Substitutions in a minibinder for a UrcA family protein

The starting design is an 80-residue minibinder that lays its first helix across the strands of a UrcA family protein from Caulobacteraceae, while its second helix meets a neighboring loop. All structures and outcomes here come from computer predictions of the interface, not from measurements.

Target: MKTLSILAVSLLACAGASFAQTRAAFSVEALVANAPAYVSSRYAQSELPSGLIAELTAAGFECQHSATGSECTRSREASPVCFDVVRVDITAESVSADQNRLCMGAEE

Starting design: NSADDAELERQLTVLARLMSRFIRRILRELKANNRDPEIARRLRKLLRKFREHFRSFPQFPKLAEDASELVDEVLAEVDA

The predicted pose of the binder on its target:
Amino acid sequence: MKTLSILAVSLLACAGASFAQTRAAFSVEALVANAPAYVSSRYAQSELPSGLIAELTAAGFECQHSATGSECTRSREASPVCFDVVRVDITAESVSADQNRLCMGAEE
Amino acid sequence: NSADDAELERQLTVLARLMSRFIRRILRELKANNRDPEIARRLRKLLRKFREHFRSFPQFPKLAEDASELVDEVLAEVDA
């Protein structure tokens, strides 16, 4: 009786441990700060690139795919001639991210 | 250096894509508002700035050509 109860608790604990590994919320800020480190700590190799692209898409990025990789952008209109843009470039070998303001015309 | 030109081209390519979507949204607004002359005036002004901006980068002629093609396409719809 006690030994069967212990085994059942152990099996439930293993199943519970399996489901207890929830990742922290996806952070665009952390990705921009250090894309290689964030990606390597968050994703298994088998989850790349599709898992990252899925999380970027859920965060409002639009991705363009090509033979060499994917470019994902999320933008906000800052003025009629300026956009605040986060860009994530994904290749088979690397991920990079930056944030820039892109404008038509010279800024003084 | 050539690395700076490659990055500039990537930034301009992103900007061109974003501006194109913004321009087409204003065109839809124009059509939805009985072709309001003030919306048309603002759109023509934006199209002129868009074409001129990309023409100021002669090292990227494809971008300038694509920008001018979009401007001509949209102006045709504004003037219809």

On the binder's first helix, V14, L15, L18, M19 and F22 cover a largely nonpolar surface around target F83, L102 and M104. Alongside, binder E7, R21 and R25 form salt bridges with target R87, E62 and E77, respectively. On the second helix, F50 and H53 rest on target M104. Each candidate is made from and compared with the current lead, initially this design.

L46M with H53F, both on the second helix, ranks lower. M46 reaches target P80 more fully than leucine does. F53 keeps contact with target M104 but cannot make histidine's hydrogen bond to the backbone of target G105, a possible cost.

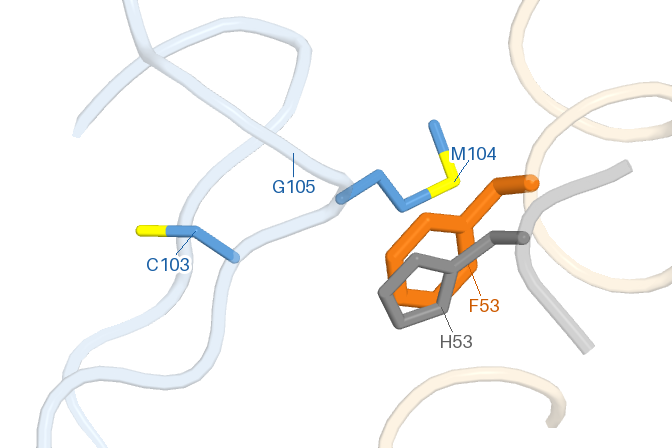
H53F beside target M104 and G105, with the old side chain gray, the new one orange and target residues blue. Only one of the repeated predictions is pictured each time, with dashes for its possible hydrogen bonds; a bond that most other predictions lack is treated as absent in the text.

Q11E with H53F is expected to reduce affinity. On the first helix, Q11 lies against target L102, whereas E11 only grazes target L102 and R87 and forms no salt bridge. The hydrogen bond to target G105 also disappears, so either substitution could be responsible.

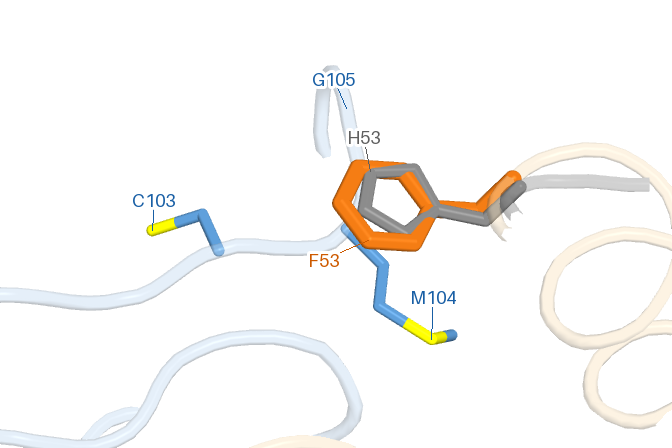
H53F beside target C103, M104 and G105.

M19Q with F50P is predicted to destabilize the complex greatly. Both original residues cover target M104, and M19 also meets target F83. No reliable binding mode emerges, plausibly because glutamine brings polarity into a nonpolar patch and proline disrupts helices.

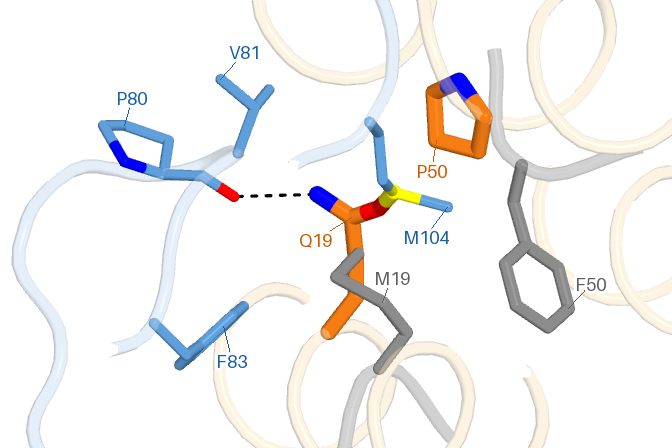
M19Q and F50P near target F83 and M104.

R10F with R17T, on the first helix, ranks about the same and is not kept. F10 replaces a positive charge near target R87 with a ring resting on target E71 and R87, while T17 loses arginine's hydrogen bond to target T73. Gains and losses may cancel.

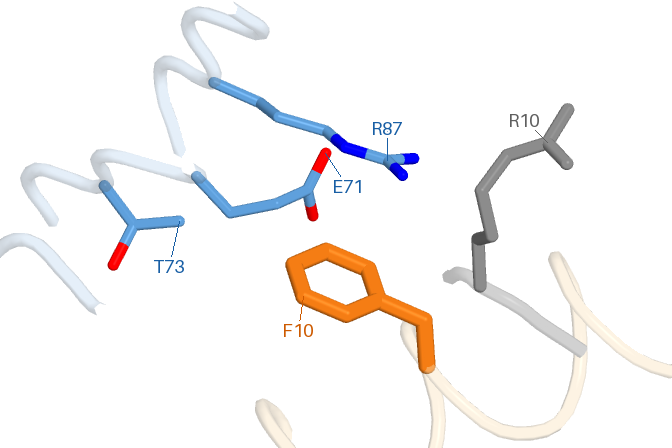
R10F beside target E71, T73 and R87.

L18F with M19L is predicted to weaken binding sharply. Both original side chains meet target F83, with L18 also against target S75. A ring or an added branch may fit poorly here, but the candidate's placement is too uncertain to tell.

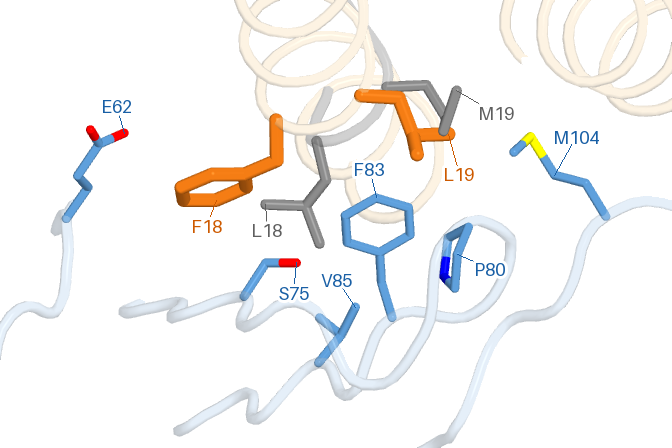
L18F and M19L near target S75, F83 and M104.

Combining V14W and R17N ranks far lower. V14 sits on target T73 and L102, and R17 hydrogen bonds to that threonine. Tryptophan may be too bulky for the site, though there is no dependable model of the new contacts.

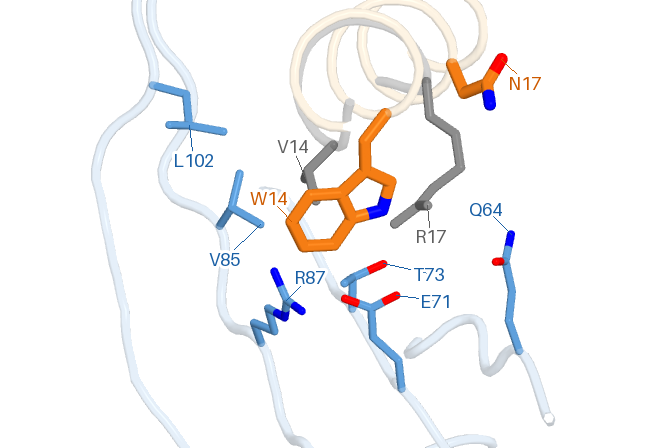
V14W and R17N near target T73 and L102.

R25S with L46F is expected to reduce affinity greatly. Serine cannot replace the salt bridge to target E77, and phenylalanine adds bulk where leucine just brushes target P80 and M104. Either could explain why the binder finds no convincing position.

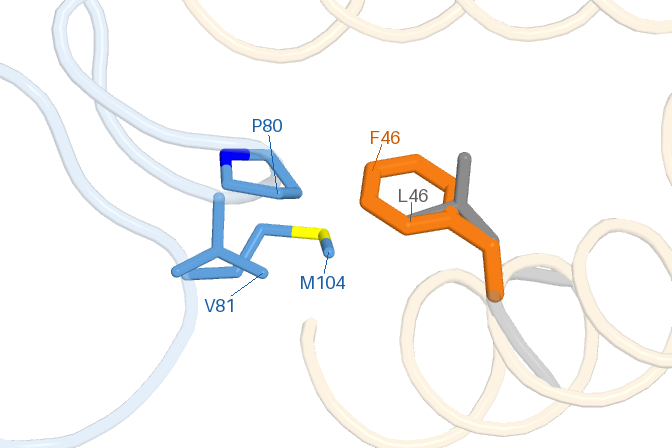
L46F near target P80, V81 and M104, with the candidate laid onto the earlier design's pose.

For R21A with H53W, the prediction is a strongly destabilized complex. Alanine removes the charge that pairs with target E62, while tryptophan enlarges the side chain facing target M104 and G105. The resulting interface cannot be modelled reliably.

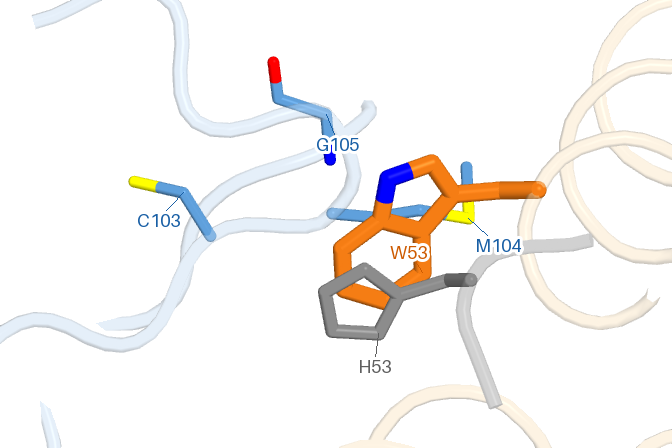
H53W near target C103, M104 and G105.

R17M with R21L ranks much lower. The arginines offer a hydrogen bond to target T73 and a salt bridge to target E62, which nonpolar side chains cannot supply. With no trustworthy arrangement to inspect, that loss remains a possible explanation.

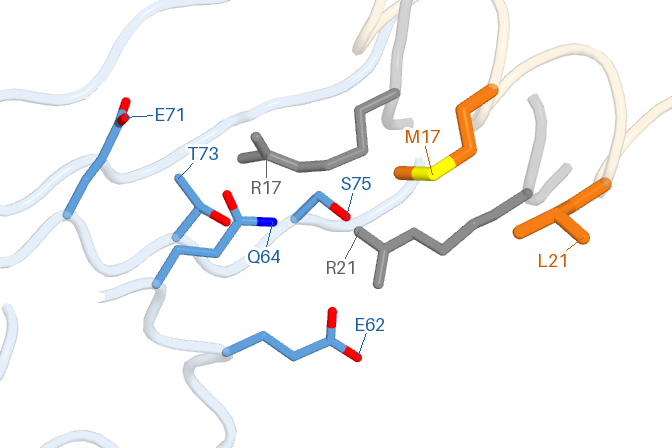
R17M and R21L near target E62 and T73.

R21W with F22W is predicted to weaken binding severely. It removes the partner of target E62 and enlarges the ring lying on target E77, P80 and F83, leaving the docking uncertain. Every replacement of binder R21 so far fares badly, suggesting its charge matters, although it is never changed alone.

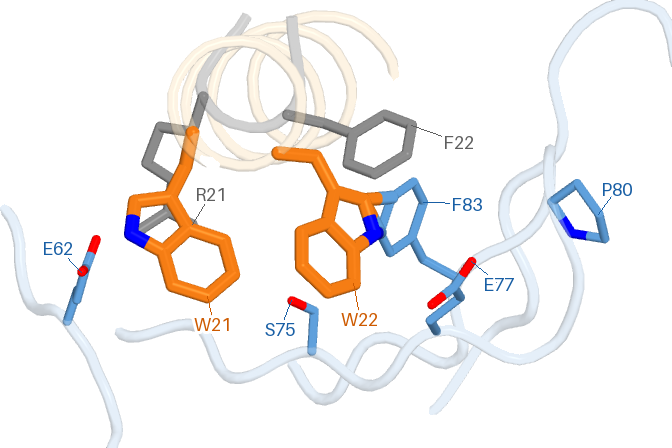
R21W and F22W near target E62, E77 and F83.

V14L with N34H is expected to enhance affinity. L14 touches target T73 and L102 as valine does, and its longer nonpolar side chain may fill the space better. Binder position 34 lies in a loop with no lasting target contact before or after, so the contacts do not settle the cause. Both substitutions enter the current lead.

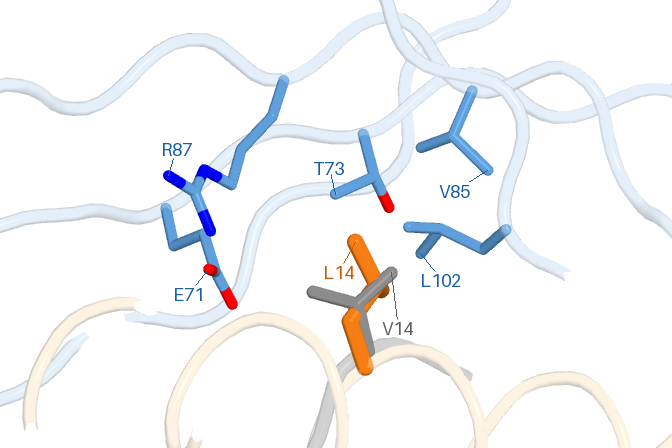
V14L beside target T73, V85 and L102.

Q11E with L46M ranks below this new lead. Old and new side chains alike only skim the target, near R87 and L102 for binder position 11 and near P80 and M104 for position 46. Binder F22 also loses its contact with target P80, so the cost may be indirect.

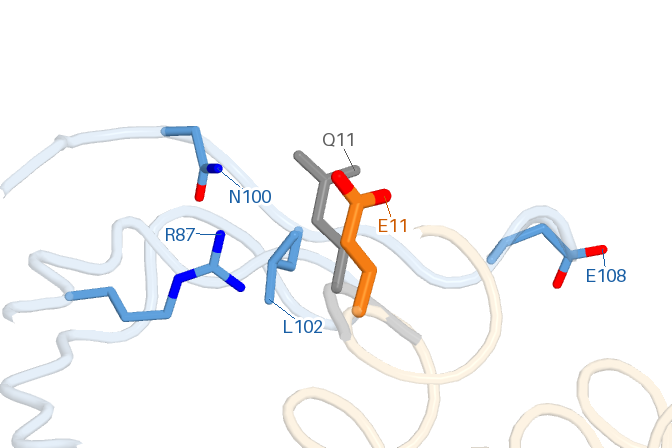
Q11E beside target R87 and L102.

F22K with H53F is predicted to strengthen binding greatly. Like the ring it replaces, K22 lies against target E77 and F83, but it adds a salt bridge to E77 and hydrogen bonds to the backbone of target S79 and P80. Lysine seems suited to this mixed site, with a hydrocarbon stem for packing and a charged tip for nearby oxygens.

F53 trades the hydrogen bond to target G105 for packing, and binder M19 gains contact with target V81. H53F also appears in lower-ranked candidates, which hints at a role for the lysine, but neither substitution is tested alone. Both join the current lead.

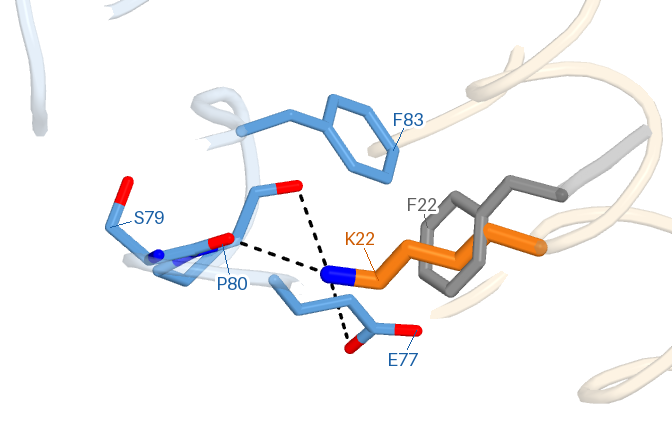
F22K beside target E77, S79, P80 and F83.

K49R with F54G, on the second helix, leaves expected affinity about unchanged and is not adopted. Where lysine makes only glancing contact, R49 rests on target V81, forms a salt bridge with target E108 and hydrogen bonds to the backbone of target A106. G54 loses a faint contact with target M104 and may loosen the helix, offsetting those gains.

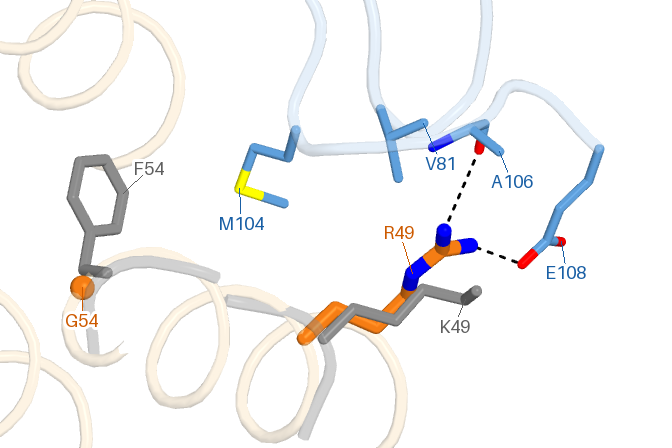
K49R and F54G near target V81, M104, A106 and E108.

L14K with F54L is predicted to destabilize the complex. K14 retains the packing on target T73 and L102 and pairs with target E71, but it also approaches the positive target R87. Binder R10 loses a salt bridge that it makes to target D89 in the current lead, and L54 no longer reaches target M104. A new ion pair may not repay the disturbance around it.

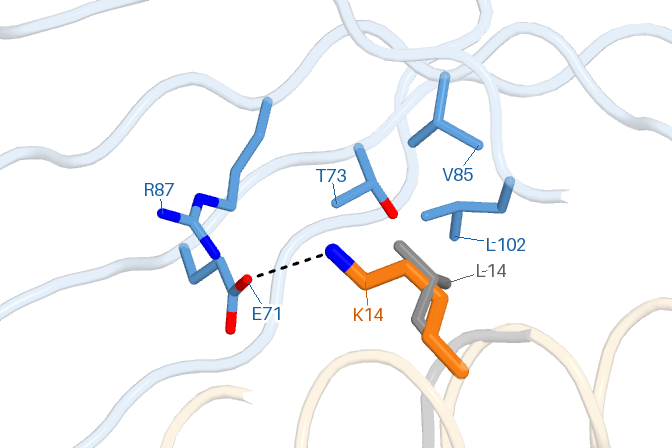
L14K beside target E71, T73, R87 and L102.

L15I with L18V ranks far lower. I15 keeps target L102 and M104 but loses F83, while V18 still meets target S75 and F83. Binder R10 loses its salt bridges to target E71 and D89, and binder M19 leaves target V81. Branching next to the backbone may change how the helix sits, even though both substitutions look conservative.

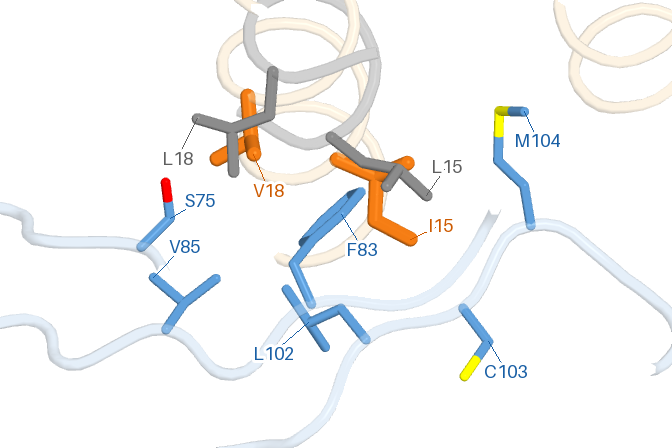
L15I and L18V near target S75, F83, L102 and M104.

R10M with L18M is expected to reduce affinity. M18 preserves leucine's contacts and adds target V85, but M10 gives up the salt bridges to target E71 and D89 and scarcely reaches the surface. Those attractions may be worth more than relief from the like charge of target R87.

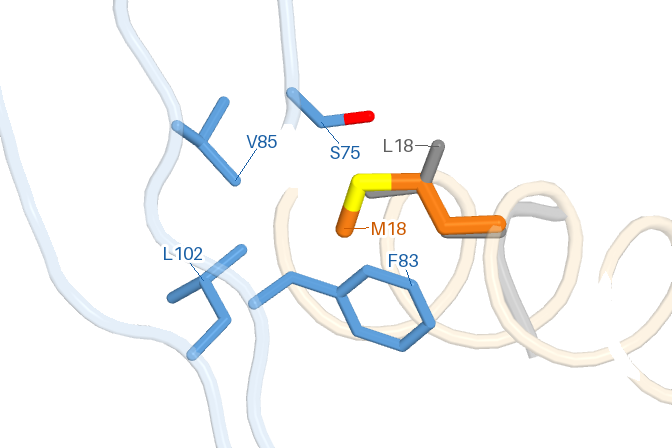
L18M beside target S75, F83 and V85.

Much weaker binding is predicted for L18A with F53M. The small A18 keeps target F83 but loses S75, and M53 keeps target M104 but loses G105. Binder R10 again loses its salt bridges. New contacts elsewhere, including binder R17 pairing with target E71, apparently do not compensate.

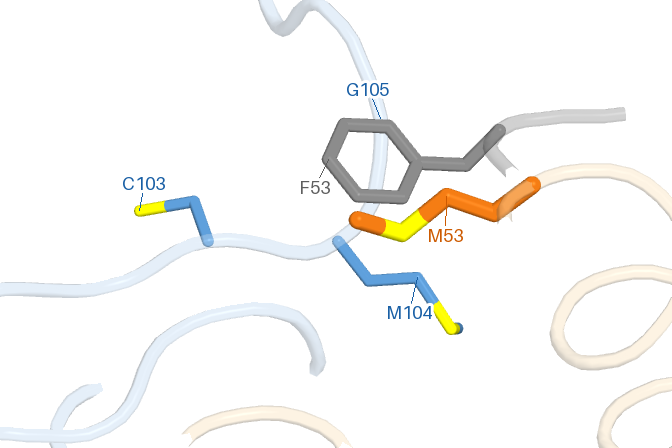
F53M beside target C103, M104 and G105.

M19F with F53Q ranks about level with the current lead, which stays in place. F19 covers target V81, F83 and M104 as methionine does, and Q53 touches target M104 while restoring the hydrogen bond to G105. Binder L15 shifts from target F83 to C103, and binder K22 loses its bond to target S79, so the exchanges may balance.

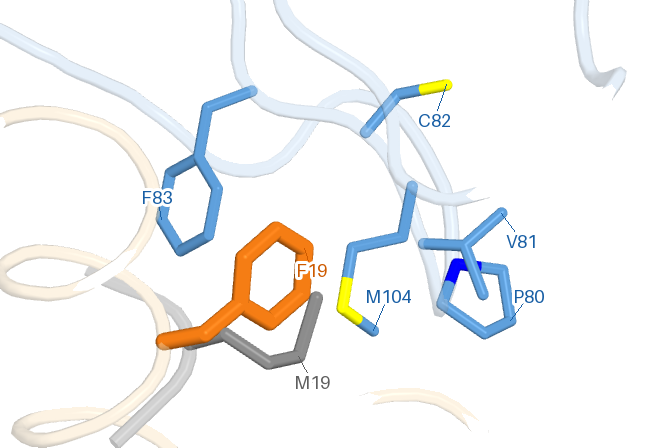
M19F beside target V81, F83 and M104.

The best design overall carries V14L, F22K, N34H and H53F. It ranks far higher than the start, and its interface is predicted with confidence.

Final design: NSADDAELERQLTLLARLMSRKIRRILRELKANHRDPEIARRLRKLLRKFREFFRSFPQFPKLAEDASELVDEVLAEVDA

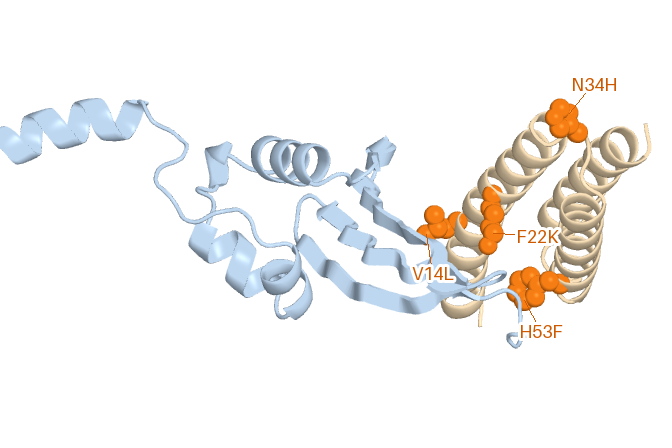
The final complex, with the target pale blue, the binder pale orange and side chains that differ from the start as orange spheres.

The predictions favor a nonpolar center: leucines at binder positions 14, 15 and 18 over target T73, S75, F83 and L102, with binder M19, F50 and F53 around target M104. Phenylalanine at 19 paired with glutamine at 53 does about as well. Around that center they favor complementary charges, with binder E7 facing target R87, R10 facing target E71 and D89, R21 facing target E62, K22 and R25 facing target E77, and K45 facing target E108. Lysine at 22 also reaches the target backbone at S79 and P80.

Since the substitutions come in pairs, the cautions are inferences. The predictions disfavor removing the charge at binder position 21 or 25, placing tryptophan or lysine at 14, putting a smaller or aromatic side chain at 18, and introducing proline at 50. Candidates with glutamate at 11, isoleucine at 15, or methionine or phenylalanine at 46 also rank lower. Added contacts appear most useful when the central packing and the surrounding salt bridges survive.